# A nanobody against a Gemmatimonadota PadR family regulator

The nanobody covered a surface of mixed strands, helices and loops on its target, a PadR family transcriptional regulator from Gemmatimonadota. The strands presented arginine side chains, and a helix beside them offered small, uncharged residues.

Target sequence: MKKRLAGFEELVLLATGSLGEEAYGVTVQQRLEAETGSAVALGAVYAVLDRLERKGYVRSAWGEATPRRGGRRKRMFRVTAPGVTALRAMGRIRSRLALLHRDQT

Starting nanobody (VHH): QVQLVETGGGLVQPGGSLKLSCAASGSFFSIYQAGWYRQAPGKQRELVATMLGDGSIISEDSVKGRFTISRDNAKNTVYLQMNSLKPEDTAVYYCNAEDKNTIWADYWGQGTQVTVSS

The predicted pose of the binder on its target:
Amino acid sequence: MKKRLAGFEELVLLATGSLGEEAYGVTVQQRLEAETGSAVALGAVYAVLDRLERKGYVRSAWGEATPRRGGRRKRMFRVTAPGVTALRAMGRIRSRLALLHRDQT
Amino acid sequence: QVQLVETGGGLVQPGGSLKLSCAASGSFFSIYQAGWYRQAPGKQRELVATMLGDGSIISEDSVKGRFTISRDNAKNTVYLQMNSLKPEDTAVYYCNAEDKNTIWADYWGQGTQVTVSS
């Protein structure tokens, strides 16, 4: 059975990858809001990140506590090699479809 | 200190078989998730097959039924059995593995060449 990357899952995965070592729930949310111009619920971001982790596209761990967050640890995320290849596969599909559309206009 | 060492590549005729091995070593290394990727000249590295942390398997449609991923946790080793090989399977095959005990790094092997040609 083929595993597909849904549209919002793709956006969350891209945002996570773009943040490198700074990827945690709030920074992913903020990146998505900045790029889409729309509000994004933090709970929705975590739900998607959890789903991506179950699919093997993301891994998470608790980072070090920081004074800024009252000493609380933050859950940090990293895109895995399967996640990178899933993004590349979707990117090729999008590029091909965009080319075919351009050929009609 | 984690090292991945790939073996089993080579030249084979169409229809032939090869078995790739990827042995992982290092202090505290225990495979969480591991897989095989391939890169043909001029192309992006692509997923071939991955065994996820829960034991489930993802593989590309073009290799389903022909390639089988497996692992031996006692040996920290991942295998790729490749049957019914085609010229299109010619590529450098890479192993990628992630450790159960750390998430901030994954590891790649050096790659092993697989060439399918008459």

All structures were predicted, and each mutation's effect was inferred from the computed interface rather than measured. Numbering is sequential along each chain and follows no antibody scheme. Residues belong to the binder unless marked as the target's.

In the starting model, CDR3 lay against the target's strands, with Glu98 forming salt bridges to target Arg59 and Arg78. Framework residues Tyr37, Gln44, Leu47 and Trp108 met the helix.

## 1. Asn96→His and Ala105→Tyr

In this double mutant, the predicted interaction with the target was preserved. His96 packed against target Ala81, which asparagine had only grazed, while Tyr105 made as little contact with target Arg78 as alanine had. The extra CDR3 bulk brought no clear benefit, and the starting design remained the parent sequence.

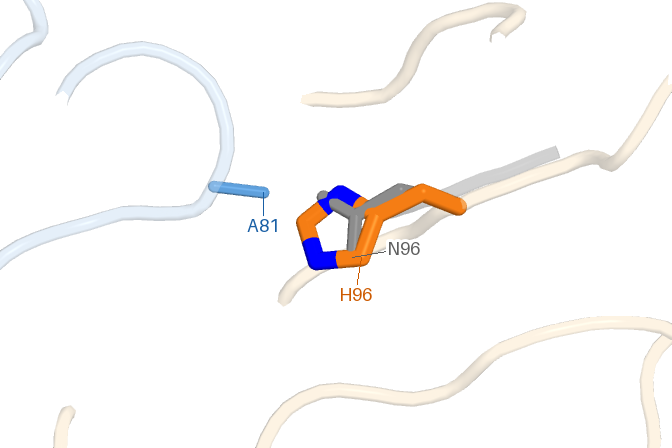
Asn96→His beside target Ala81, with the old side chain in gray, the new one in orange and the target in blue. Only one of the repeated predictions is pictured each time, with dashes for its possible hydrogen bonds; some don't hold up in repeat predictions, and the text doesn't count them.

## 2. Ile58→Lys

Relative to the parent sequence, Ile58→Lys made the predicted interaction much weaker. Ile58, in CDR2, had rested on target Lys3 and Tyr57, whereas the mutant could not be placed reliably. A positive charge was probably unwelcome so near a target lysine.

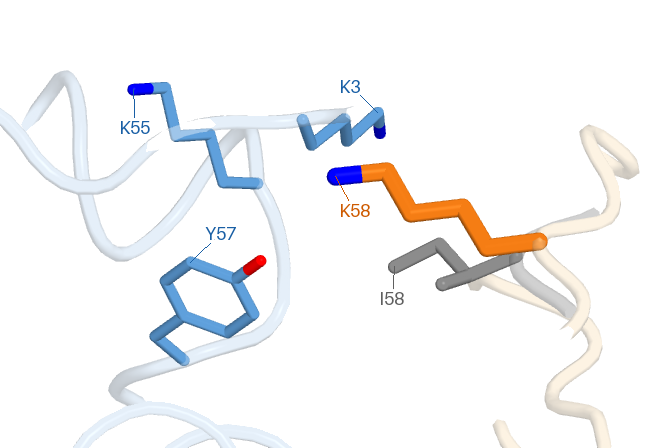
Ile58→Lys laid onto the earlier pose, near target Lys3, Lys55 and Tyr57.

## 3. Thr50→Met and Ala105→Asp

This mutant looked like a step backward in the prediction. Thr50 in CDR2 had only brushed target Pro82, as Ala105 had target Arg78. The new pose was uncertain, so the contacts offered no explanation and neither mutation could be singled out.

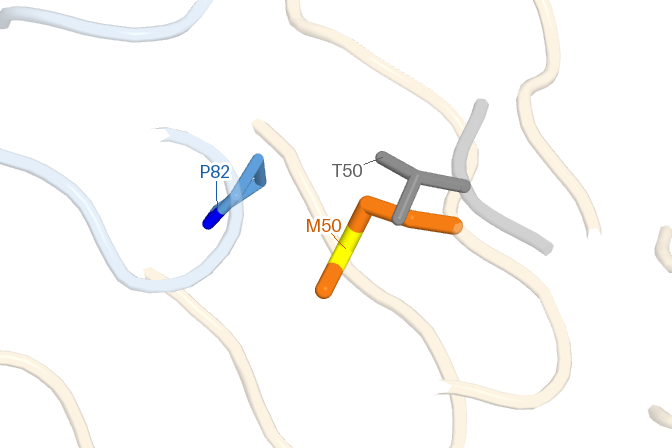
Thr50→Met beside target Pro82.

## 4. Glu98→Asp and Asp99→Glu

With these CDR3 acids exchanged, the predicted interaction was strengthened, and the mutant became the parent sequence. Asp98 kept the salt bridges to target Arg59 and Arg78 but gave up packing on target Thr80. Glu99 retained the backbone hydrogen bond to target Arg59, while Leu52 and Asn96 gained contacts with target Gly56 and Ala81, respectively. The shorter acid at 98 may have let the binder sit closer, although neither mutation was tested alone.

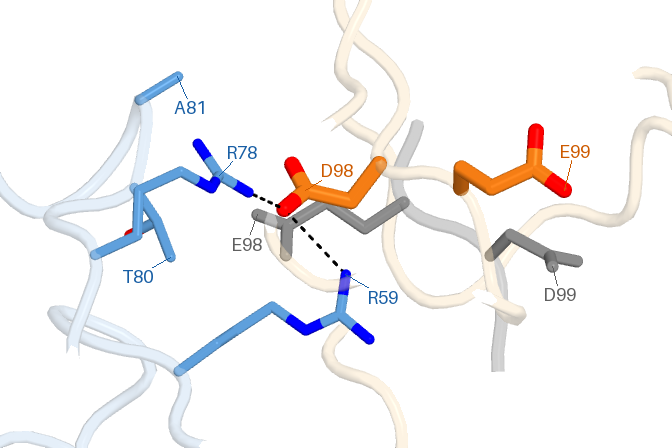
Glu98→Asp and Asp99→Glu with target Arg59, Arg78, Thr80 and Ala81.

## 5. Ser59→Ala

Ser59→Ala made the modelled interaction neither stronger nor weaker, and was not kept. This CDR2 serine had no stable partner, and alanine merely skimmed target Met1. The hydroxyl therefore seemed to contribute little.

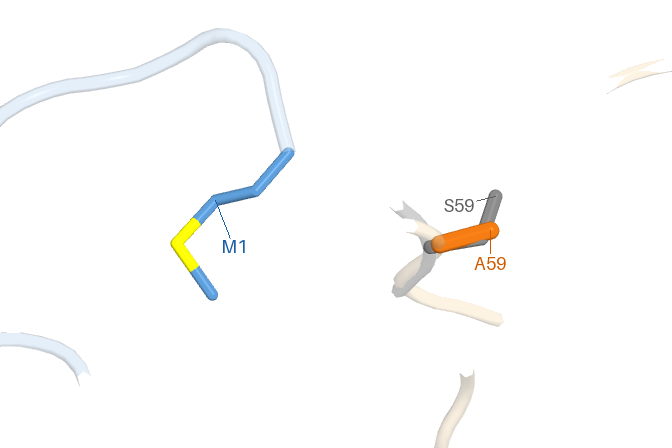
Ser59→Ala near target Met1.

## 6. Tyr32→Asp

The Tyr32→Asp mutant was predicted to be a setback. The CDR1 tyrosine had packed on target Arg59, and aspartate formed a salt bridge there instead. Meanwhile, Tyr37, Leu47 and Asn96 lost contacts with the target helix. An aromatic ring can lie along an arginine side chain, which may have been worth more than another ion pair.

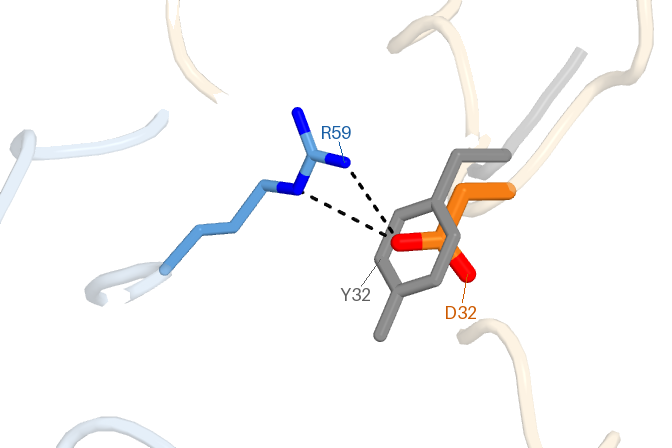
Tyr32→Asp beside target Arg59.

## 7. Leu52→Trp and Lys100→Gln

In this mutant, the computed interaction was greatly weakened. Leu52 in CDR2 had sat on target Gly56, whereas Trp52 met target Pro82 in a shifted pose. Gln100 made a backbone hydrogen bond to target Arg59, which lysine had hardly reached, but Tyr37, Gln44 and Asn96 lost helix contacts. The bulky indole may have displaced the binder, though its effect was not isolated.

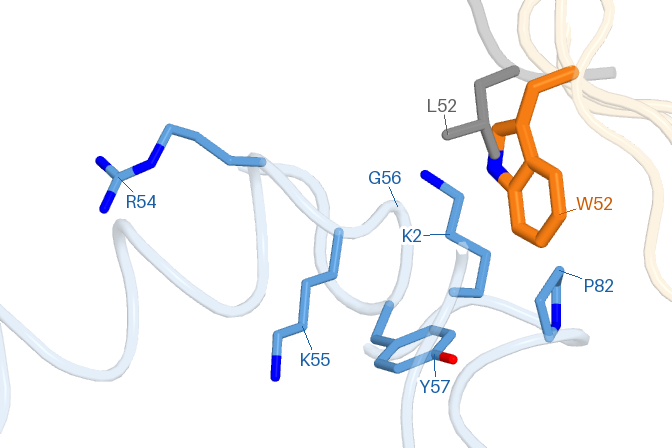
Leu52→Trp with target Lys55, Gly56, Tyr57 and Pro82.

## 8. Ile58→Lys

Repeated on the updated parent sequence, Ile58→Lys again made predicted binding much weaker. Isoleucine now lay against target Met1, and the lysine mutant once more lacked a dependable pose. The repeat fitted the idea of repulsion by nearby target lysines.

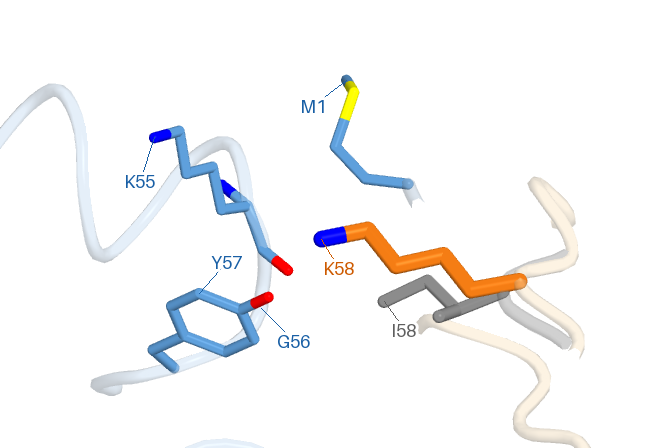
Ile58→Lys laid onto the earlier pose, near target Met1, Lys55, Gly56 and Tyr57.

## 9. Ile58→Glu

The Ile58→Glu mutant looked like a wash in the model and was not adopted. In place of isoleucine's contact with target Met1, glutamate packed on target Lys3 and Tyr57 and hydrogen-bonded to that tyrosine. Losses elsewhere, including the bond from Gln44 to target Arg92, may have offset these gains. Since glutamate was tolerated, the trouble with lysine probably lay in the sign of its charge.

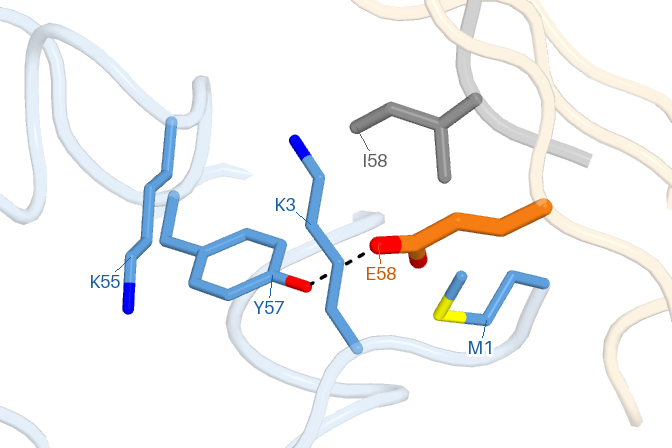
Ile58→Glu with target Met1, Lys3, Lys55 and Tyr57.

## 10. Leu52→Phe

In the Leu52→Phe mutant, the predicted interaction was weakened. Phenylalanine still covered target Gly56, but other contacts rearranged. Arg45 gained a backbone hydrogen bond to target Arg88, while Asn96 left target Ala81 and Ile103 left target Phe77. A larger side chain against the glycine may have disturbed the seating of CDR3.

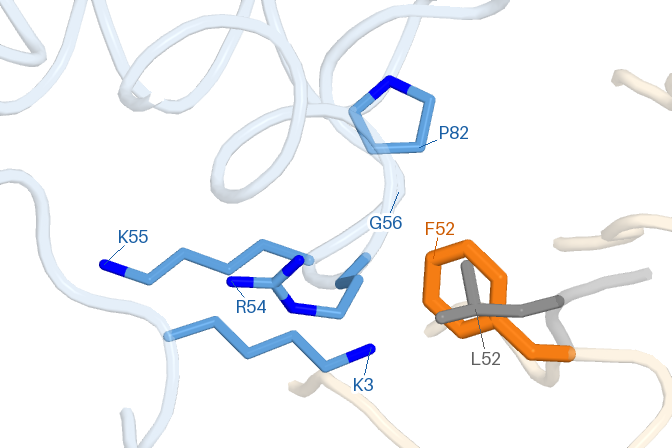
Leu52→Phe with target Arg54, Lys55, Gly56 and Pro82.

## 11. Asp106→Ser

Relative to the parent sequence, Asp106→Ser made the predicted interaction stronger, and it was carried forward. This CDR3 aspartate had formed a salt bridge with target Arg78, which serine scarcely touched. Leu47 regained packing on target Thr85, but the contacts did not readily explain the improvement. With Asp98 already paired to the arginine, a second acid may have been redundant.

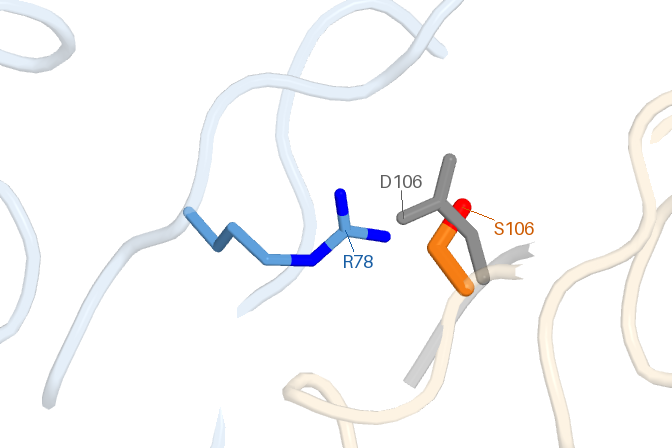
Asp106→Ser beside target Arg78.

## 12. Ser106→Leu

The Ser106→Leu mutant was modelled as a large step backward. Leucine packed on target Arg78 more fully than serine had, yet Tyr37 lost target Thr85 and Gln44 lost target Arg88. Added bulk here seemed to come at the expense of the framework's fit against the helix.

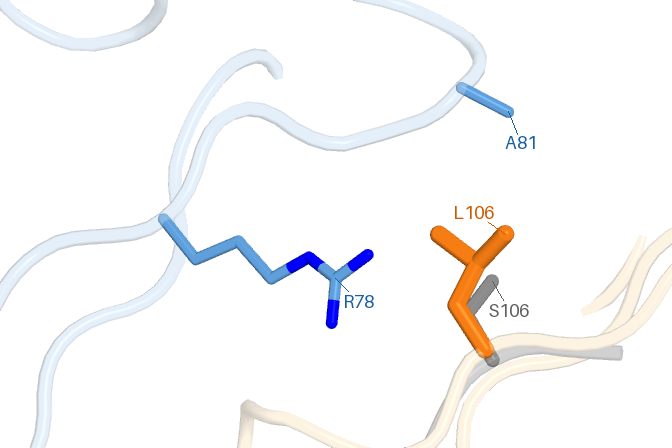
Ser106→Leu with target Arg78 and Ala81.

## 13. Ile103→Asp

With Ile103→Asp, the computed interaction was sharply weakened. The CDR3 isoleucine had spanned target Arg59, Ser60 and Ala61 and made a backbone hydrogen bond to target Arg78. Aspartate held no lasting contact. Despite the nearby arginines, this spot appeared to call for nonpolar packing.

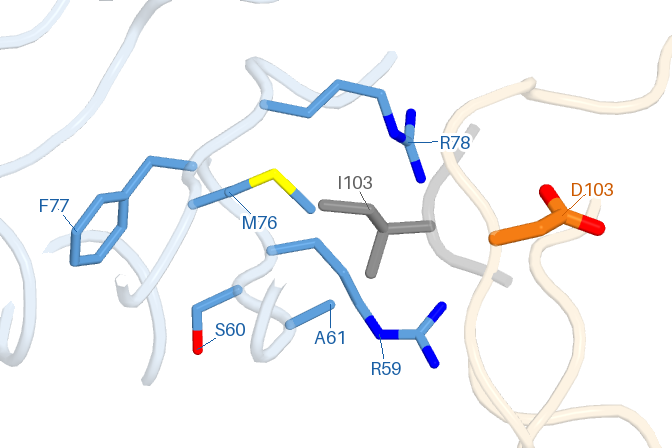
Ile103→Asp with target Arg59, Ser60, Ala61 and Arg78.

## 14. Trp104→Glu and Ser106→Trp

Together, these mutations made predicted binding much weaker than in the parent sequence. Trp104 had lain against target Glu21 and Arg78, whereas glutamate found no consistent partner. Trp106 packed on target Arg78, and the same framework contacts disappeared as with Leu106. Losing the broad ring at 104, crowding position 106, or both could have been responsible.

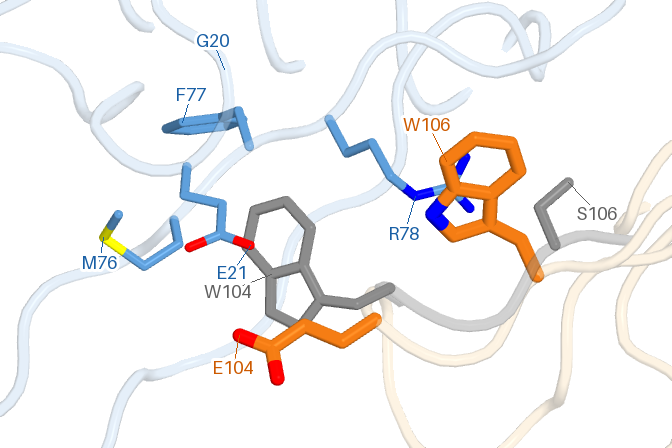
Trp104→Glu and Ser106→Trp with target Glu21, Met76 and Arg78.

## 15. Tyr32→Phe and Leu52→Phe

This mutant looked like a major setback in the prediction. The binder moved, with position 32 going from target Arg59 to target Gly43 and Tyr46, and position 52 from target Gly56 to target Arg72. Gln44, Leu47 and Thr50 lost helix contacts. Leu52→Phe alone had cost less on an earlier parent sequence, which suggested, without proving, a role for the tyrosine hydroxyl.

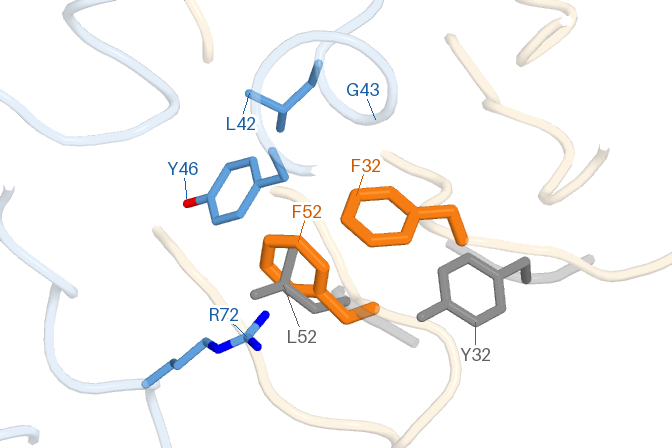
Tyr32→Phe and Leu52→Phe near target Gly43, Tyr46 and Arg72, with the old binder laid onto the new pose.

## 16. Asp98→Tyr and Thr102→Asn

In this CDR3 mutant, the modelled interaction was greatly weakened. Asp98 had bridged target Arg59 and Arg78, and Thr102 had made a backbone hydrogen bond to the former. No trustworthy pose emerged. Loss of the acid was a plausible cause, but it could not be separated from the change at 102.

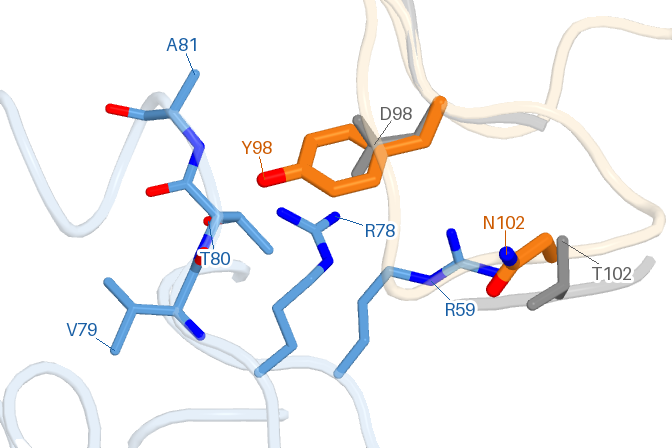
Asp98→Tyr and Thr102→Asn laid onto the earlier pose, near target Arg59, Arg78 and Thr80.

## 17. Ser59→Arg

Ser59→Arg left predicted binding about level with the parent sequence, which was retained. Neither serine nor arginine engaged the target consistently. As with alanine, the position seemed too peripheral to matter much.

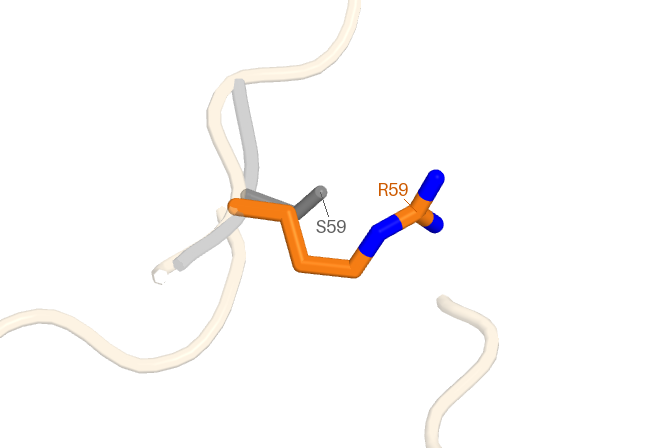
Binder Ser59→Arg, with no target residue close enough to draw.

## 18. Ile103→Pro

The Ile103→Pro mutant was computed to be a step backward. Proline kept the packing on target Arg59 and Ala61 and the backbone bond to target Arg78, but lost target Ser60. Gln44, Leu47 and Thr50 also shed helix contacts. The nonpolar ring apparently replaced isoleucine in part, consistent with a milder loss than for aspartate.

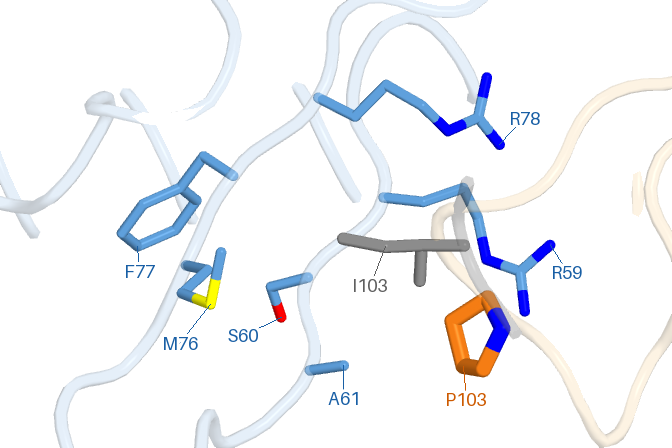
Ile103→Pro with target Arg59, Ser60, Ala61 and Arg78.

## 19. Asp98→Gly and Thr102→Lys

With these mutations, the predicted interaction was severely weakened, and the binder's placement was unresolved. Glycine removed the carboxylate that had paired with target Arg59 and Arg78, while lysine put a positive charge where Thr102 had bonded to target Arg59. Either could have spoiled the charge match.

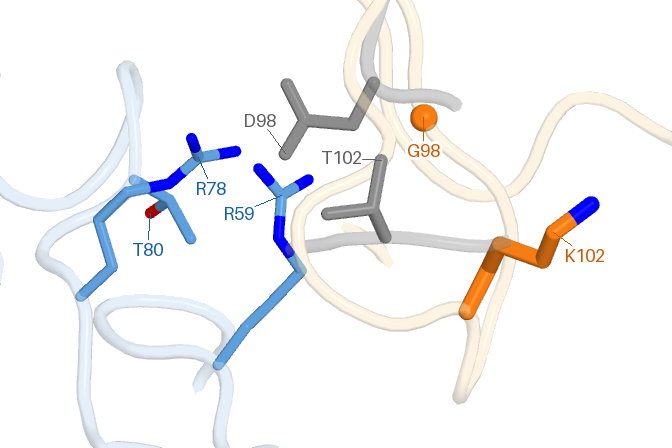
Asp98→Gly and Thr102→Lys with target Arg59, Arg78 and Thr80.

## The final design

The best design was mutant 11, carrying Glu98→Asp, Asp99→Glu and Asp106→Ser. Its predicted interaction was far better than that of the starting nanobody, and its interface was modelled with moderate confidence.

Final sequence: QVQLVETGGGLVQPGGSLKLSCAASGSFFSIYQAGWYRQAPGKQRELVATMLGDGSIISEDSVKGRFTISRDNAKNTVYLQMNSLKPEDTAVYYCNADEKNTIWASYWGQGTQVTVSS

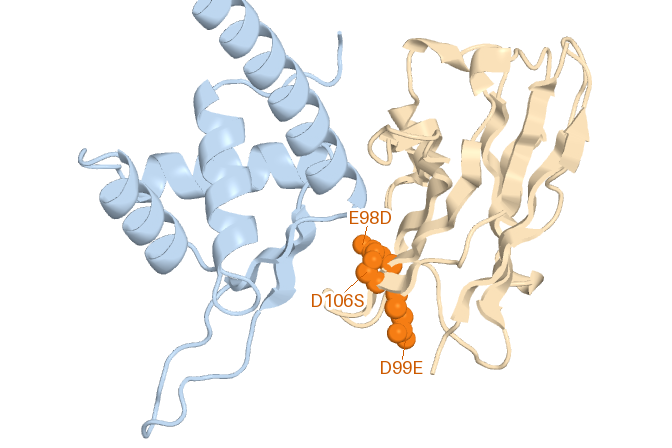
The final complex, with the target in pale blue, the binder in pale orange and side chains that differ from the start as orange spheres.

## What this target wants from a binder

The predictions favored an interface built around target Arg59 and Arg78. They supported an acid at 98 to bridge both arginines, best as Asp98 alongside Glu99, with Tyr32 and probably Trp104 supplying aromatic packing. Position 103 needed a nonpolar side chain across the strand, and isoleucine did best among those tried. Leucine suited position 52 against target Gly56, and a small serine suited 106. On the target helix, the framework contacts of Tyr37, Gln44, Leu47 and Trp108 appeared worth preserving, although those residues were never mutated.

The predictions disfavored lysine at 58, aromatic rings at 52, bulk at 106 and aspartate at 32 or 103. Even on this arginine-rich surface, an additional salt bridge was no guarantee of stronger predicted binding.